Designing a minibinder for phosphoenolpyruvate guanylyltransferase

The starting design is a helical minibinder of 93 residues that rests its first and fourth helices against the target, phosphoenolpyruvate guanylyltransferase from Actinomycetota.

Target sequence: MVLSGSAGDDTIVLVPIRSFDDAKSRLAESLDQQRRRVLMRQMAETVVAAAHDLPVWVVTDDDEVVLWAQGMHVPAQRVRVSGLNAAITAAEAAAERAGAARILIAHADLPYASDLRVVTGRGVVIAPDRYRDGTNVMSLPTGTGFRFAYGPGSFEKHHAEATRLGLDFSEIDDPSLAWDVDSPADLPPHLARSTHDASRHDSDTAQRSTSHSAATTSNVP

Starting binder sequence: SIEEDFKELQEEALEDFMNNDDNFELIVKHIEKIIKYAEKLPEKEFKEFVKEFKKDLEELKKSGKSPEEKKEDAQLLFMLIFLGLKDILKKLQ

A model of the two together, with the target as the first chain:
């Protein structure tokens, strides 16, 4: 007995959180594990709060994240698939079955997020990261067969996918949504060549480069 | 209100960070601004919270780190301070 005929009112916010221990290479270089976990939770709580009156589902397969979401009275959609794109695809299907006409996907590492509702409208609406490379927040209609391409270059890939499906596309320029924690490790190629040129890492990146002795700084409590 | 003041401080900093600045000194300016604001608030929790970050900021200023490392650490420091102050405000409400 879903009575909503109002397309804009049927949005579910999806916040994917793989783990509070996931490698944030910038944070791992500067903070010990306990502080990283606290900061990750604070950012996730900031993003959830930025949904305001929109319903939020946390998308995860991690027991600790599920318990955290339960404590916040936010439903957790447990997805047992590997990889962010597959997890979002599964969560979209669940949201559509629950009657959502749109989803709004927000990364959990947006420390300054204040209002996700600015990323609404017709078709695909994106607030990219500050480099216009990644997709920090995206909303779109459910049920279109949209192929999610989160990862490097996702902003342009998602634009191209909207075009392929004949969906409207718009961009939101909001500084509070543009700033995310883990972008510097994935800078555009011309900026990503740093002091690591001599030890080339493959872009197959199951392994995060971390040096505890090199990343420990006394300027972060 | 305190909440609106934090929002204004954040917006000013983010605008500077994105449009005018990739250097350490401007980020430090914003760190000092939010610390000074927090110290003027009547609730002691704000002042007590920022006290440790004042020491961390001075250590960062004196460090022999590269300009890029200093910039990155200052951005992290601002983030930690901002999120912590918002958390304190939420708990006091």
């Amino acid at each position: 007995m879903v009575l909503s005929g109002s397309a804009g009112d049927d949005t579910i916010v999806l916040v994917p959180i793989r783990s509070f221990d996931d490698a944030k290479s910038r944070l791992a270089e500067s903070l010990d594990q306990q502080r990283r976990r606290v900061l990750m939770r604070q950012m996730a709580e900031t993003v959830v709060a930025a949904a305001h009156d929109l319903p939020v589902w946390v998308v995860t397969d991690d027991d600790e994240v599920v318990l955290w979401a339960q404590g916040m009275h936010v439903p957790a959609q447990r997805v047992r698939v590997s990889g962010l794109n597959a997890a979002i695809t599964a969560a979209e299907a669940a949201a559509e079955r629950a009657g959502a006409a749109r989803i709004l996907i927000a990364h959990a590492d947006l420390p300054y997020a204040s209002d996700l509702r600015v990323v609404t409208g017709r078709g695909v609406v994106i607030a990219p990261d500050r480099y216009r490379d990644g997709t920090n927040v995206m909303s779109l209609p459910t049920g279109t067969g949209f192929r999610f391409a989160y990862g490097p270059g996702s902003f342009e890939k998602h634009h191209a996918e909207a075009t392929r499906l004949g969906l409207d596309f718009s961009e939101i320029d909001d500084p509070s949504l543009a700033w995310d924690v883990d972008s510097p490790a994935d800078l555009p190629p011309h900026l990503a060549r740093s002091t690591h040129d001599a030890s080339r890492h493959d872009s197959d990146t199951a392994q995060r480069s971390t040096s505890h002795s090199a990343a420990t700084t006394s300027n972060v409590p | 209100s305190i909440e609106e003041d934090f929002k204004e401080l954040q917006e000013e900093a983010l605008e500077d960070f994105m449009n005018n600045d990739d250097n350490f000194e401007l980020i430090v300016k914003h760190i000092e601004k939010i610390i000074k604001y927090a110290e003027k608030l009547p609730e002691k929790e704000f002042k007590e919270f920022v006290k440790e970050f004042k020491k961390d900021l001075e250590e960062l200023k004196k460090s022999g780190k590269s300009p890029e490392e200093k910039k990155e650490d200052a951005q992290l420091l601002f983030m930690l301070i901002f999120l912590g102050l918002k958390d304190i405000l939420k708990k006091l409400q």

Binder residues Q10, L14, F78, M79 and F82 gather around target Y112, while binder L14, F17 and Q75 meet target W179. Along helix 4, binder L76 and L80 lie against target L31, with L80 also reaching target L39.

Every structure and every effect on binding described here is computed, not measured. Each trial mutates the template, the best design so far, and mutations always refer to the binder.

1. Binder D21 sits in a loop with no lasting target contact. What does D21P do? Predicted binding is improved, and D21P enters the template. The proline makes no steady contact either, but the pose shifts and binder E72 loses its backbone hydrogen bond to target R26. The contacts do not explain the gain; proline may stiffen the loop.

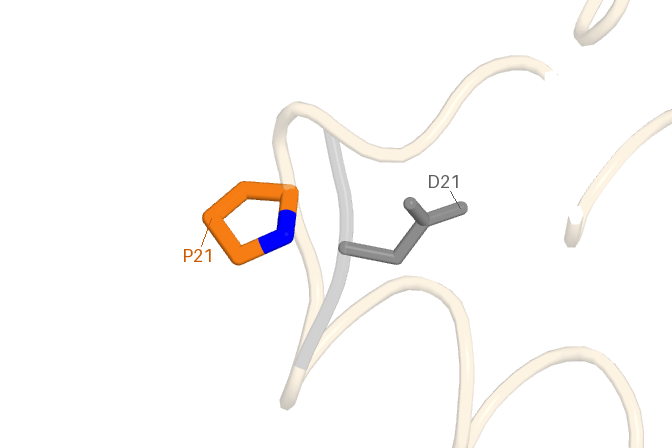
D21P, with the old side chain gray and the new one orange; target residues, blue in other close-ups, are too distant to appear. Here and below, any dashes link polar atoms that lie close in one sampled model; a bond that most other predictions lack is treated as absent in the text.

2. Binder L14 lies against target Y112, P175, S176 and W179, binder Q75 meets that same tryptophan, and binder K71 has no steady partner. How does L14A/K71T/Q75M fare? Predicted binding is greatly reduced, and no reliable pose emerges. Alanine may leave a gap in a hydrophobic patch, though its effect is not isolated.

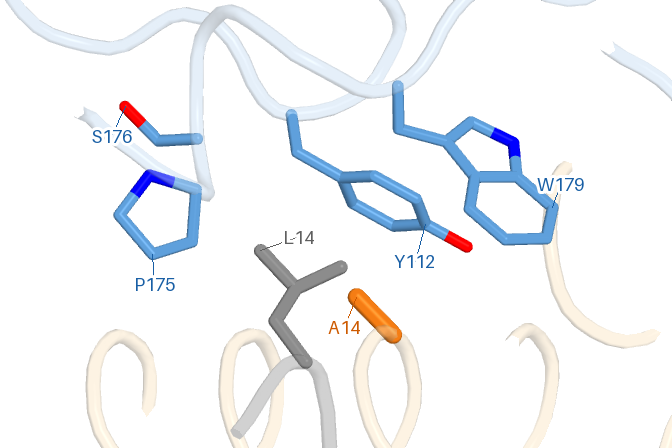
L14A beside target Y112, P175, S176 and W179.

3. What follows from G84E, at a helix 4 glycine that grazes target Q42? Predicted binding is sharply reduced. The glutamate forms a salt bridge with target R35, but binder M18 leaves target R130 and W179, and binder Q10 loses its hydrogen bond. The new charge pair may draw this template into a poorer position.

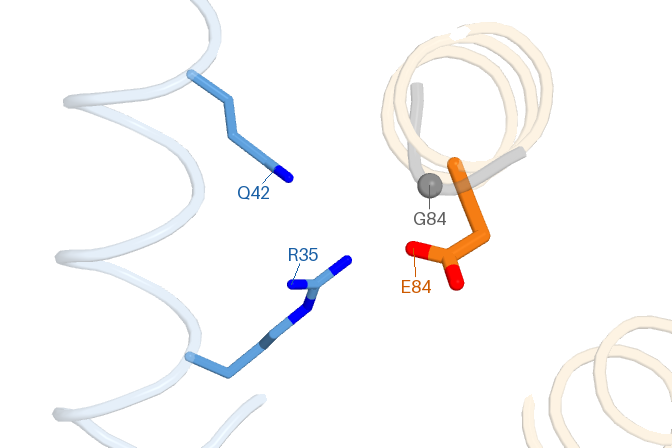
G84E with target R35 and Q42.

4. Binder Q10 touches target Y112 and hydrogen-bonds to its backbone, binder F49 has no steady target contact, and binder D87 brushes target Q42. What about Q10T/F49E/D87N? The result is a large reduction in predicted binding. In a different pose, the threonine has no stable partner and the asparagine only skims target Q42, E45 and T46. A charge replacing the helix 3 phenylalanine might disturb the binder's own fold.

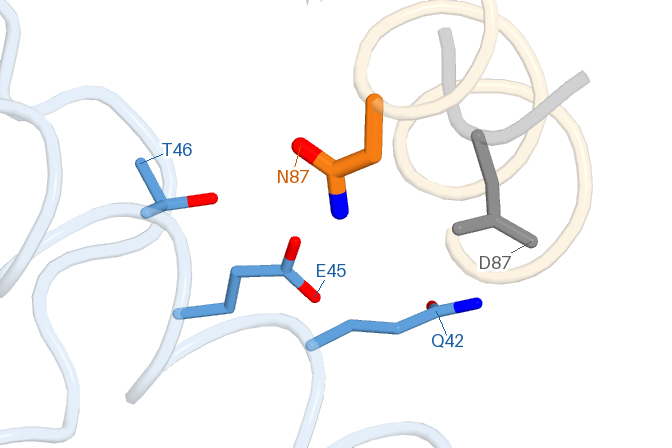
D87N near target Q42, E45 and T46.

5. Binder L76 meets target L27 and L31, binder M79 meets target L39, P111, Y112 and V181, and binder Q10 bonds to target Y112. What does Q10K/L76F/M79I bring? Predicted binding is reduced. The phenylalanine adds target R26, S30 and L39, and binder E52 and D56 gain salt bridges to target R35. However, the lysine lacks a partner and the isoleucine keeps only target P111 and Y112, so the losses may outweigh the additions.

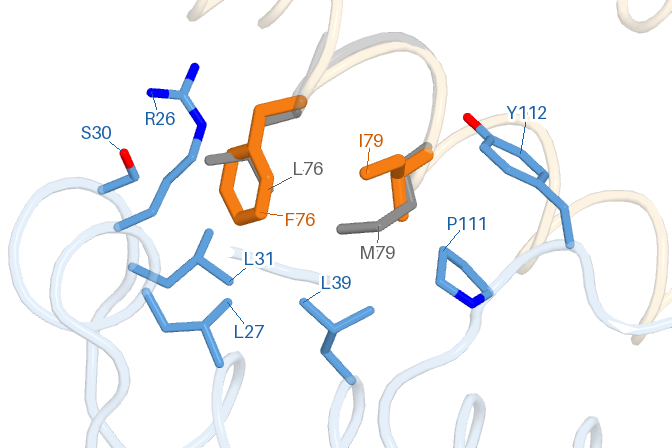
M79I and L76F among target R26, L27, S30, L31, L39, P111 and Y112.

6. Binder L14 occupies the patch around target Y112 and W179, while binder E69 and G84 graze target R26 and Q42, respectively. How does L14R/E69Q/G84M compare? It greatly reduces predicted binding. The methionine reaches target V38, but the glutamine merely brushes target R200, and the arginine only skims target Y112 and S176. A charged group probably suits this largely nonpolar patch poorly, though the other mutations may contribute.

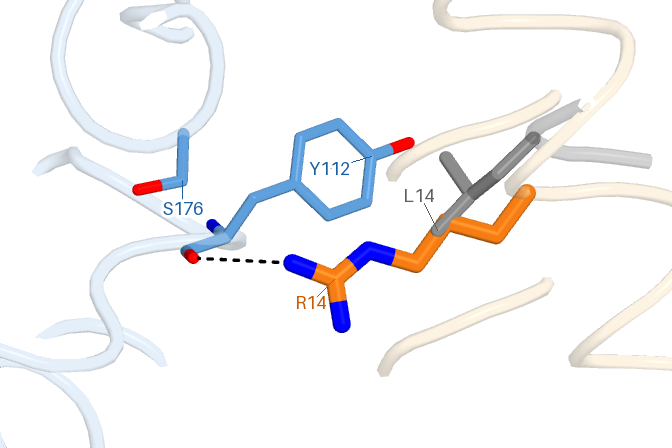
L14R with target Y112 and S176, the old binder overlaid on the new pose.

7. Binder D87, on helix 4, lightly touches target Q42. What happens with D87Q alone? Predicted binding is strongly reduced, even though the glutamine hydrogen-bonds to target Q42 in a shifted pose. That contact does not explain the drop; aspartate's charge or shorter length may matter.

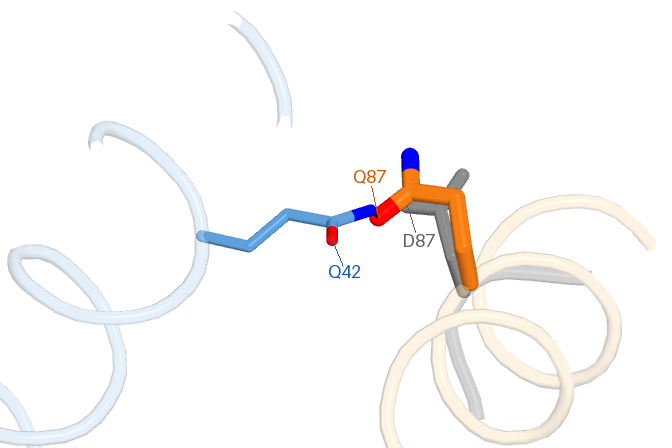
D87Q and target Q42, the old binder overlaid on the new pose.

8. What does Q10M do, replacing the helix 1 glutamine bonded to the backbone of target Y112? Predicted binding is essentially unchanged, and the template stays. The methionine makes no lasting contact. As the pose shifts, binder F17 and M18 gain target Y112 and binder P21 gains target W179, while some other packing is lost. The hydrogen bond appears dispensable.

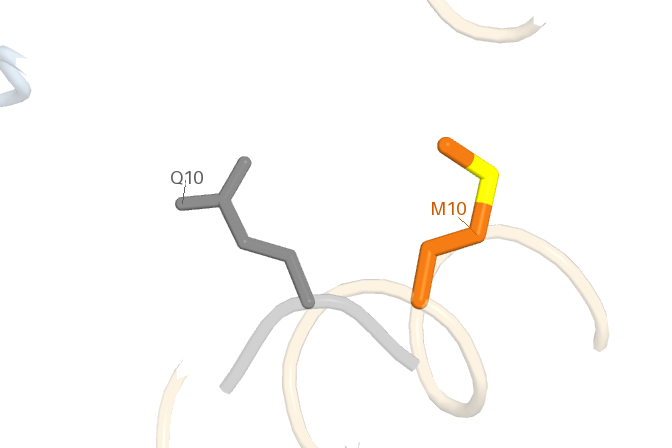
Q10M, the old binder overlaid on the new pose.

9. Binder L14 rests in the patch around target Y112, binder E68 has no steady partner, and binder D73 forms a salt bridge with target R26. Where does L14E/E68I/D73F lead? Predicted binding is heavily reduced, and the binder cannot be placed with confidence. Burying a charge and removing a salt bridge are both plausible causes.

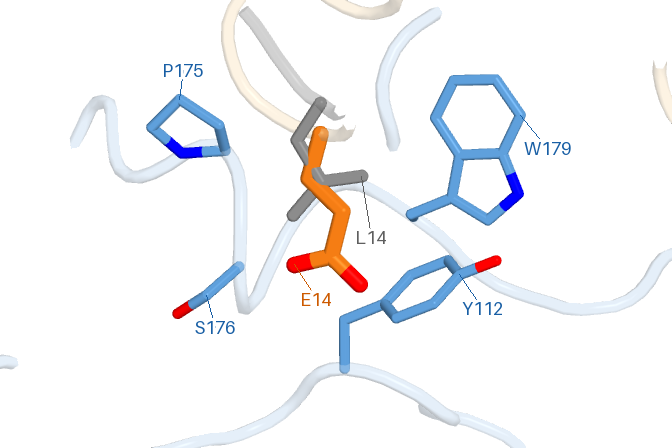
L14E overlaid on the earlier pose, with target Y112, P175, S176 and W179.

10. Binder M18 contacts target R130 and W179, binder L80 contacts target L31 and L39, and binder G84 grazes target Q42. What comes of M18F/L80I/G84E? Predicted binding is improved, and all three join the template. The phenylalanine keeps methionine's partners and adds target P175 and A178, the isoleucine retains only target L39, and the glutamate just brushes target Q42. Broader aromatic packing may help, but no mutation is isolated. The contrast with trial 3 suggests that the effect of G84E depends on its surroundings.

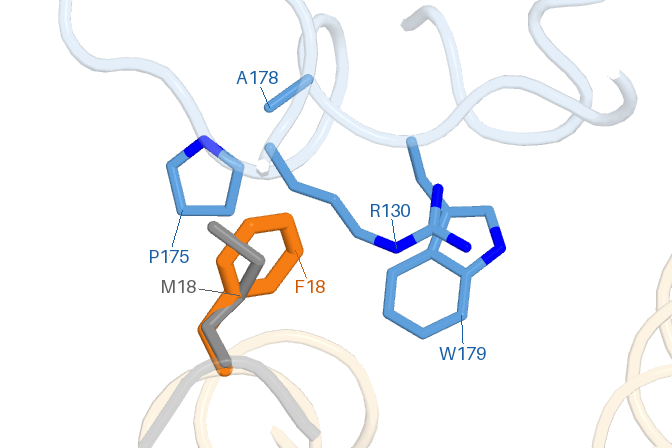
M18F with target R130, P175, A178 and W179.

11. Binder K86 skims target T46 from helix 4. Does K86R make a difference? Predicted binding is about unchanged, so the template keeps lysine. Arginine settles more fully against target T46, but this exchange of one long cation for another seems to add little.

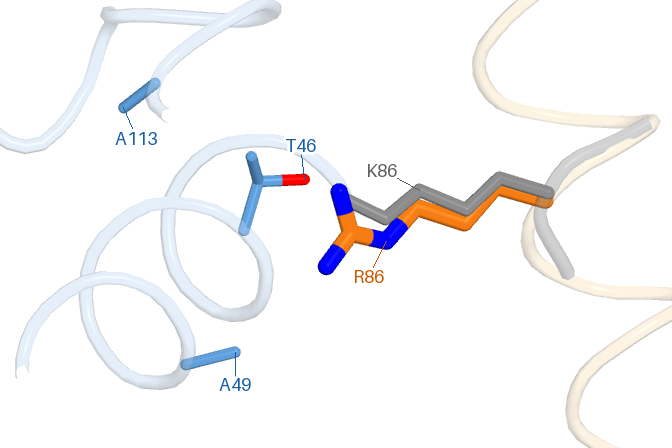
K86R near target T46, A49 and A113.

12. Binder Q75 leans on target W179, and binder F82 on target Y112. What is the effect of Q75M/F82K? A large reduction in predicted binding follows, with no dependable pose. Lysine may be a poor substitute for a nonpolar ring beside the tyrosine, although Q75M, also present in trial 2, could share the blame.

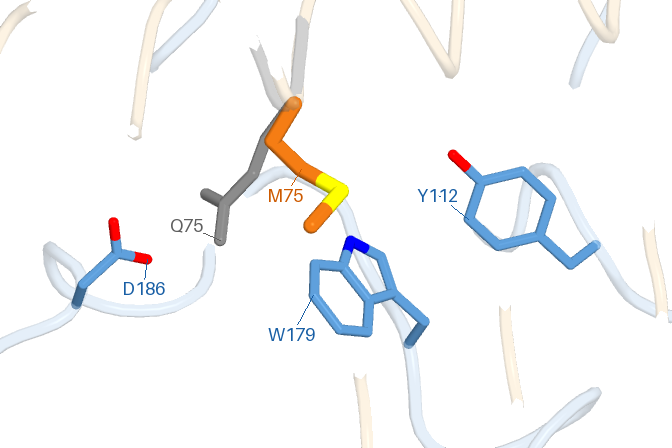
Q75M overlaid on the earlier pose, with target Y112, W179 and D186.

13. Binder F18 covers target R130, P175, A178 and W179, and binder F82 adjoins target Y112. How does F18Y/F82W perform? Predicted binding is greatly reduced. The new tyrosine hydrogen-bonds to target D173 but keeps only target P175 as a packing partner. The tryptophan still meets target Y112, while binder Q10 loses its bond there. Either the added hydroxyl or the bulkier ring could be displacing the binder.

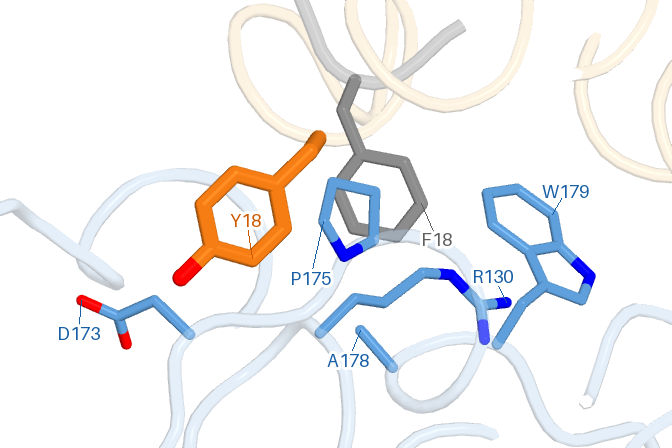
F18Y with target R130, D173, P175, A178 and W179.

14. Binder L14 now touches target Y112, P175 and S176, sharing the tyrosine with binder F82. What does L14I/F82K yield? Predicted binding is steeply reduced, and the pose is uncertain. A second such result with F82K casts suspicion on the lysine, though isoleucine's branching near the backbone may also fit badly.

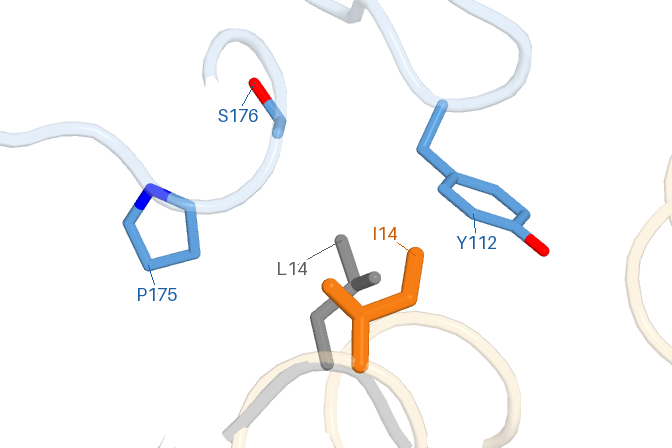
L14I overlaid on the earlier pose, with target Y112, P175 and S176.

15. Binder Q10 bonds to target Y112, and binder L14 spans target Y112, P175 and S176. What happens with Q10M/L14M? Predicted binding is practically unchanged, and neither is kept. Binder M10 has no steady partner and M14 holds only target Y112, but binder F17 and F18 gain contact with that ring, which may compensate.

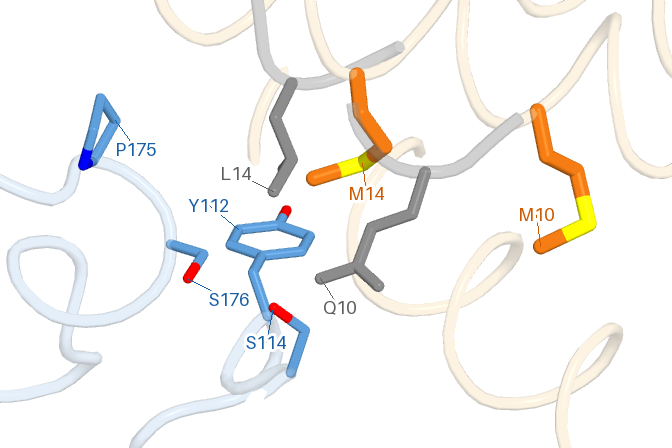
L14M and Q10M with target Y112, S114, P175 and S176.

16. Binder G64 lies in a loop without steady target contact, and binder F82 sits against target Y112. How does G64K/F82I turn out? The pair improves predicted binding and is carried forward. The lysine finds no stable partner, while the isoleucine keeps target Y112. Binder F17 and F18 close on the same tyrosine, as binder Q10 loses its hydrogen bond and L14 leaves target P175 and S176. A smaller nonpolar residue may let the helices settle better, though the loop mutation could also matter.

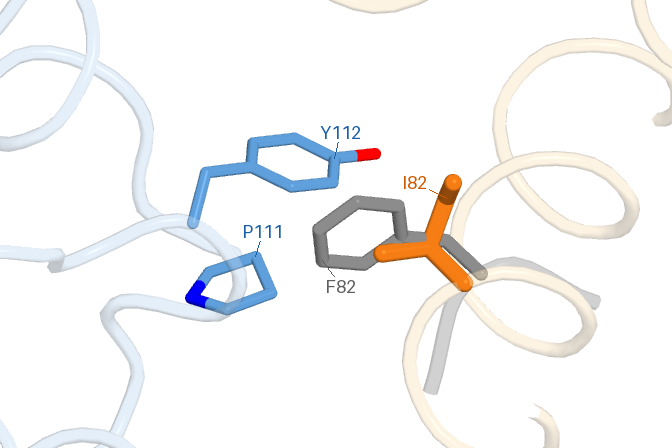
F82I beside target P111 and Y112.

17. Binder M79 contacts target P111, Y112 and V181, and binder E84 now hydrogen-bonds to target Q42. What results from M79V/E84G? Predicted binding is roughly unchanged, leaving the template as it is. Valine keeps all three partners, while glycine only grazes target Q42. New packing against target L27, L31 and W179 may offset losing both the hydrogen bond and a salt bridge from binder K90 to target E45.

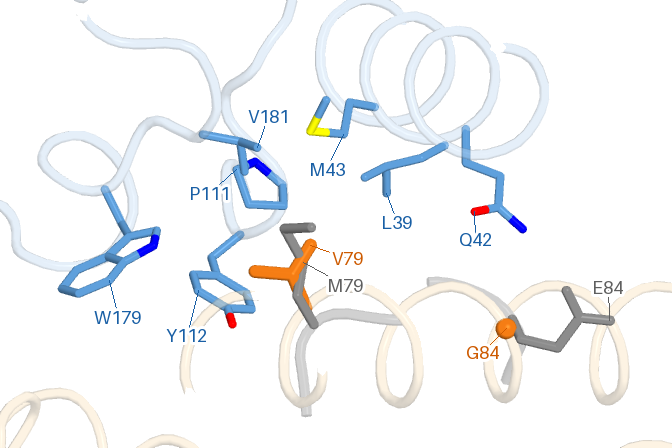
M79V and E84G with target L39, Q42, M43, P111, Y112, W179 and V181.

The best design comes from trial 16 and carries M18F/D21P/G64K/L80I/F82I/G84E. Its predicted binding is greatly improved over the start, and its interface is modelled with confidence.

Final binder sequence: SIEEDFKELQEEALEDFFNNPDNFELIVKHIEKIIKYAEKLPEKEFKEFVKEFKKDLEELKKSKKSPEEKKEDAQLLFMIIILELKDILKKLQ

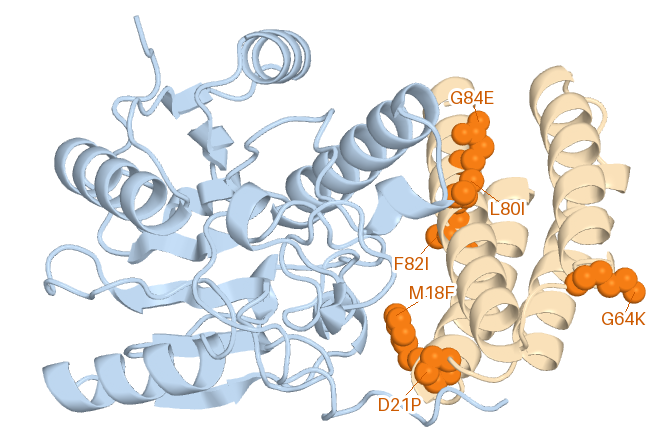
The final complex, with the target pale blue, the binder pale orange and side chains that differ from the start as orange spheres.

The predictions favor a nonpolar collar around target Y112, made by binder L14, F17, F18, F78, M79 and I82, with binder F17, F18 and P21 covering target W179. Judging mostly from combined mutations, binder position 14 suits leucine or methionine, 18 phenylalanine, 79 methionine or valine, and 82 isoleucine. Proline at 21 is the only mutation that improves predicted binding when tried alone. Binder L76, I80 and L83 extend the hydrophobic surface to target L31, L39 and M43, respectively.

Around this core, the modelled salt bridges join binder E52 and D56 to target R35, binder D87 to target R41, and binder K90 to target E45. The predictions favor keeping aspartate at binder position 87, and disfavor designs with alanine or a charge at 14, lysine at 82, or the F18Y/F82W pair. A new hydrogen bond or salt bridge is no assurance of better predicted binding, especially when hydrophobic packing is lost with it.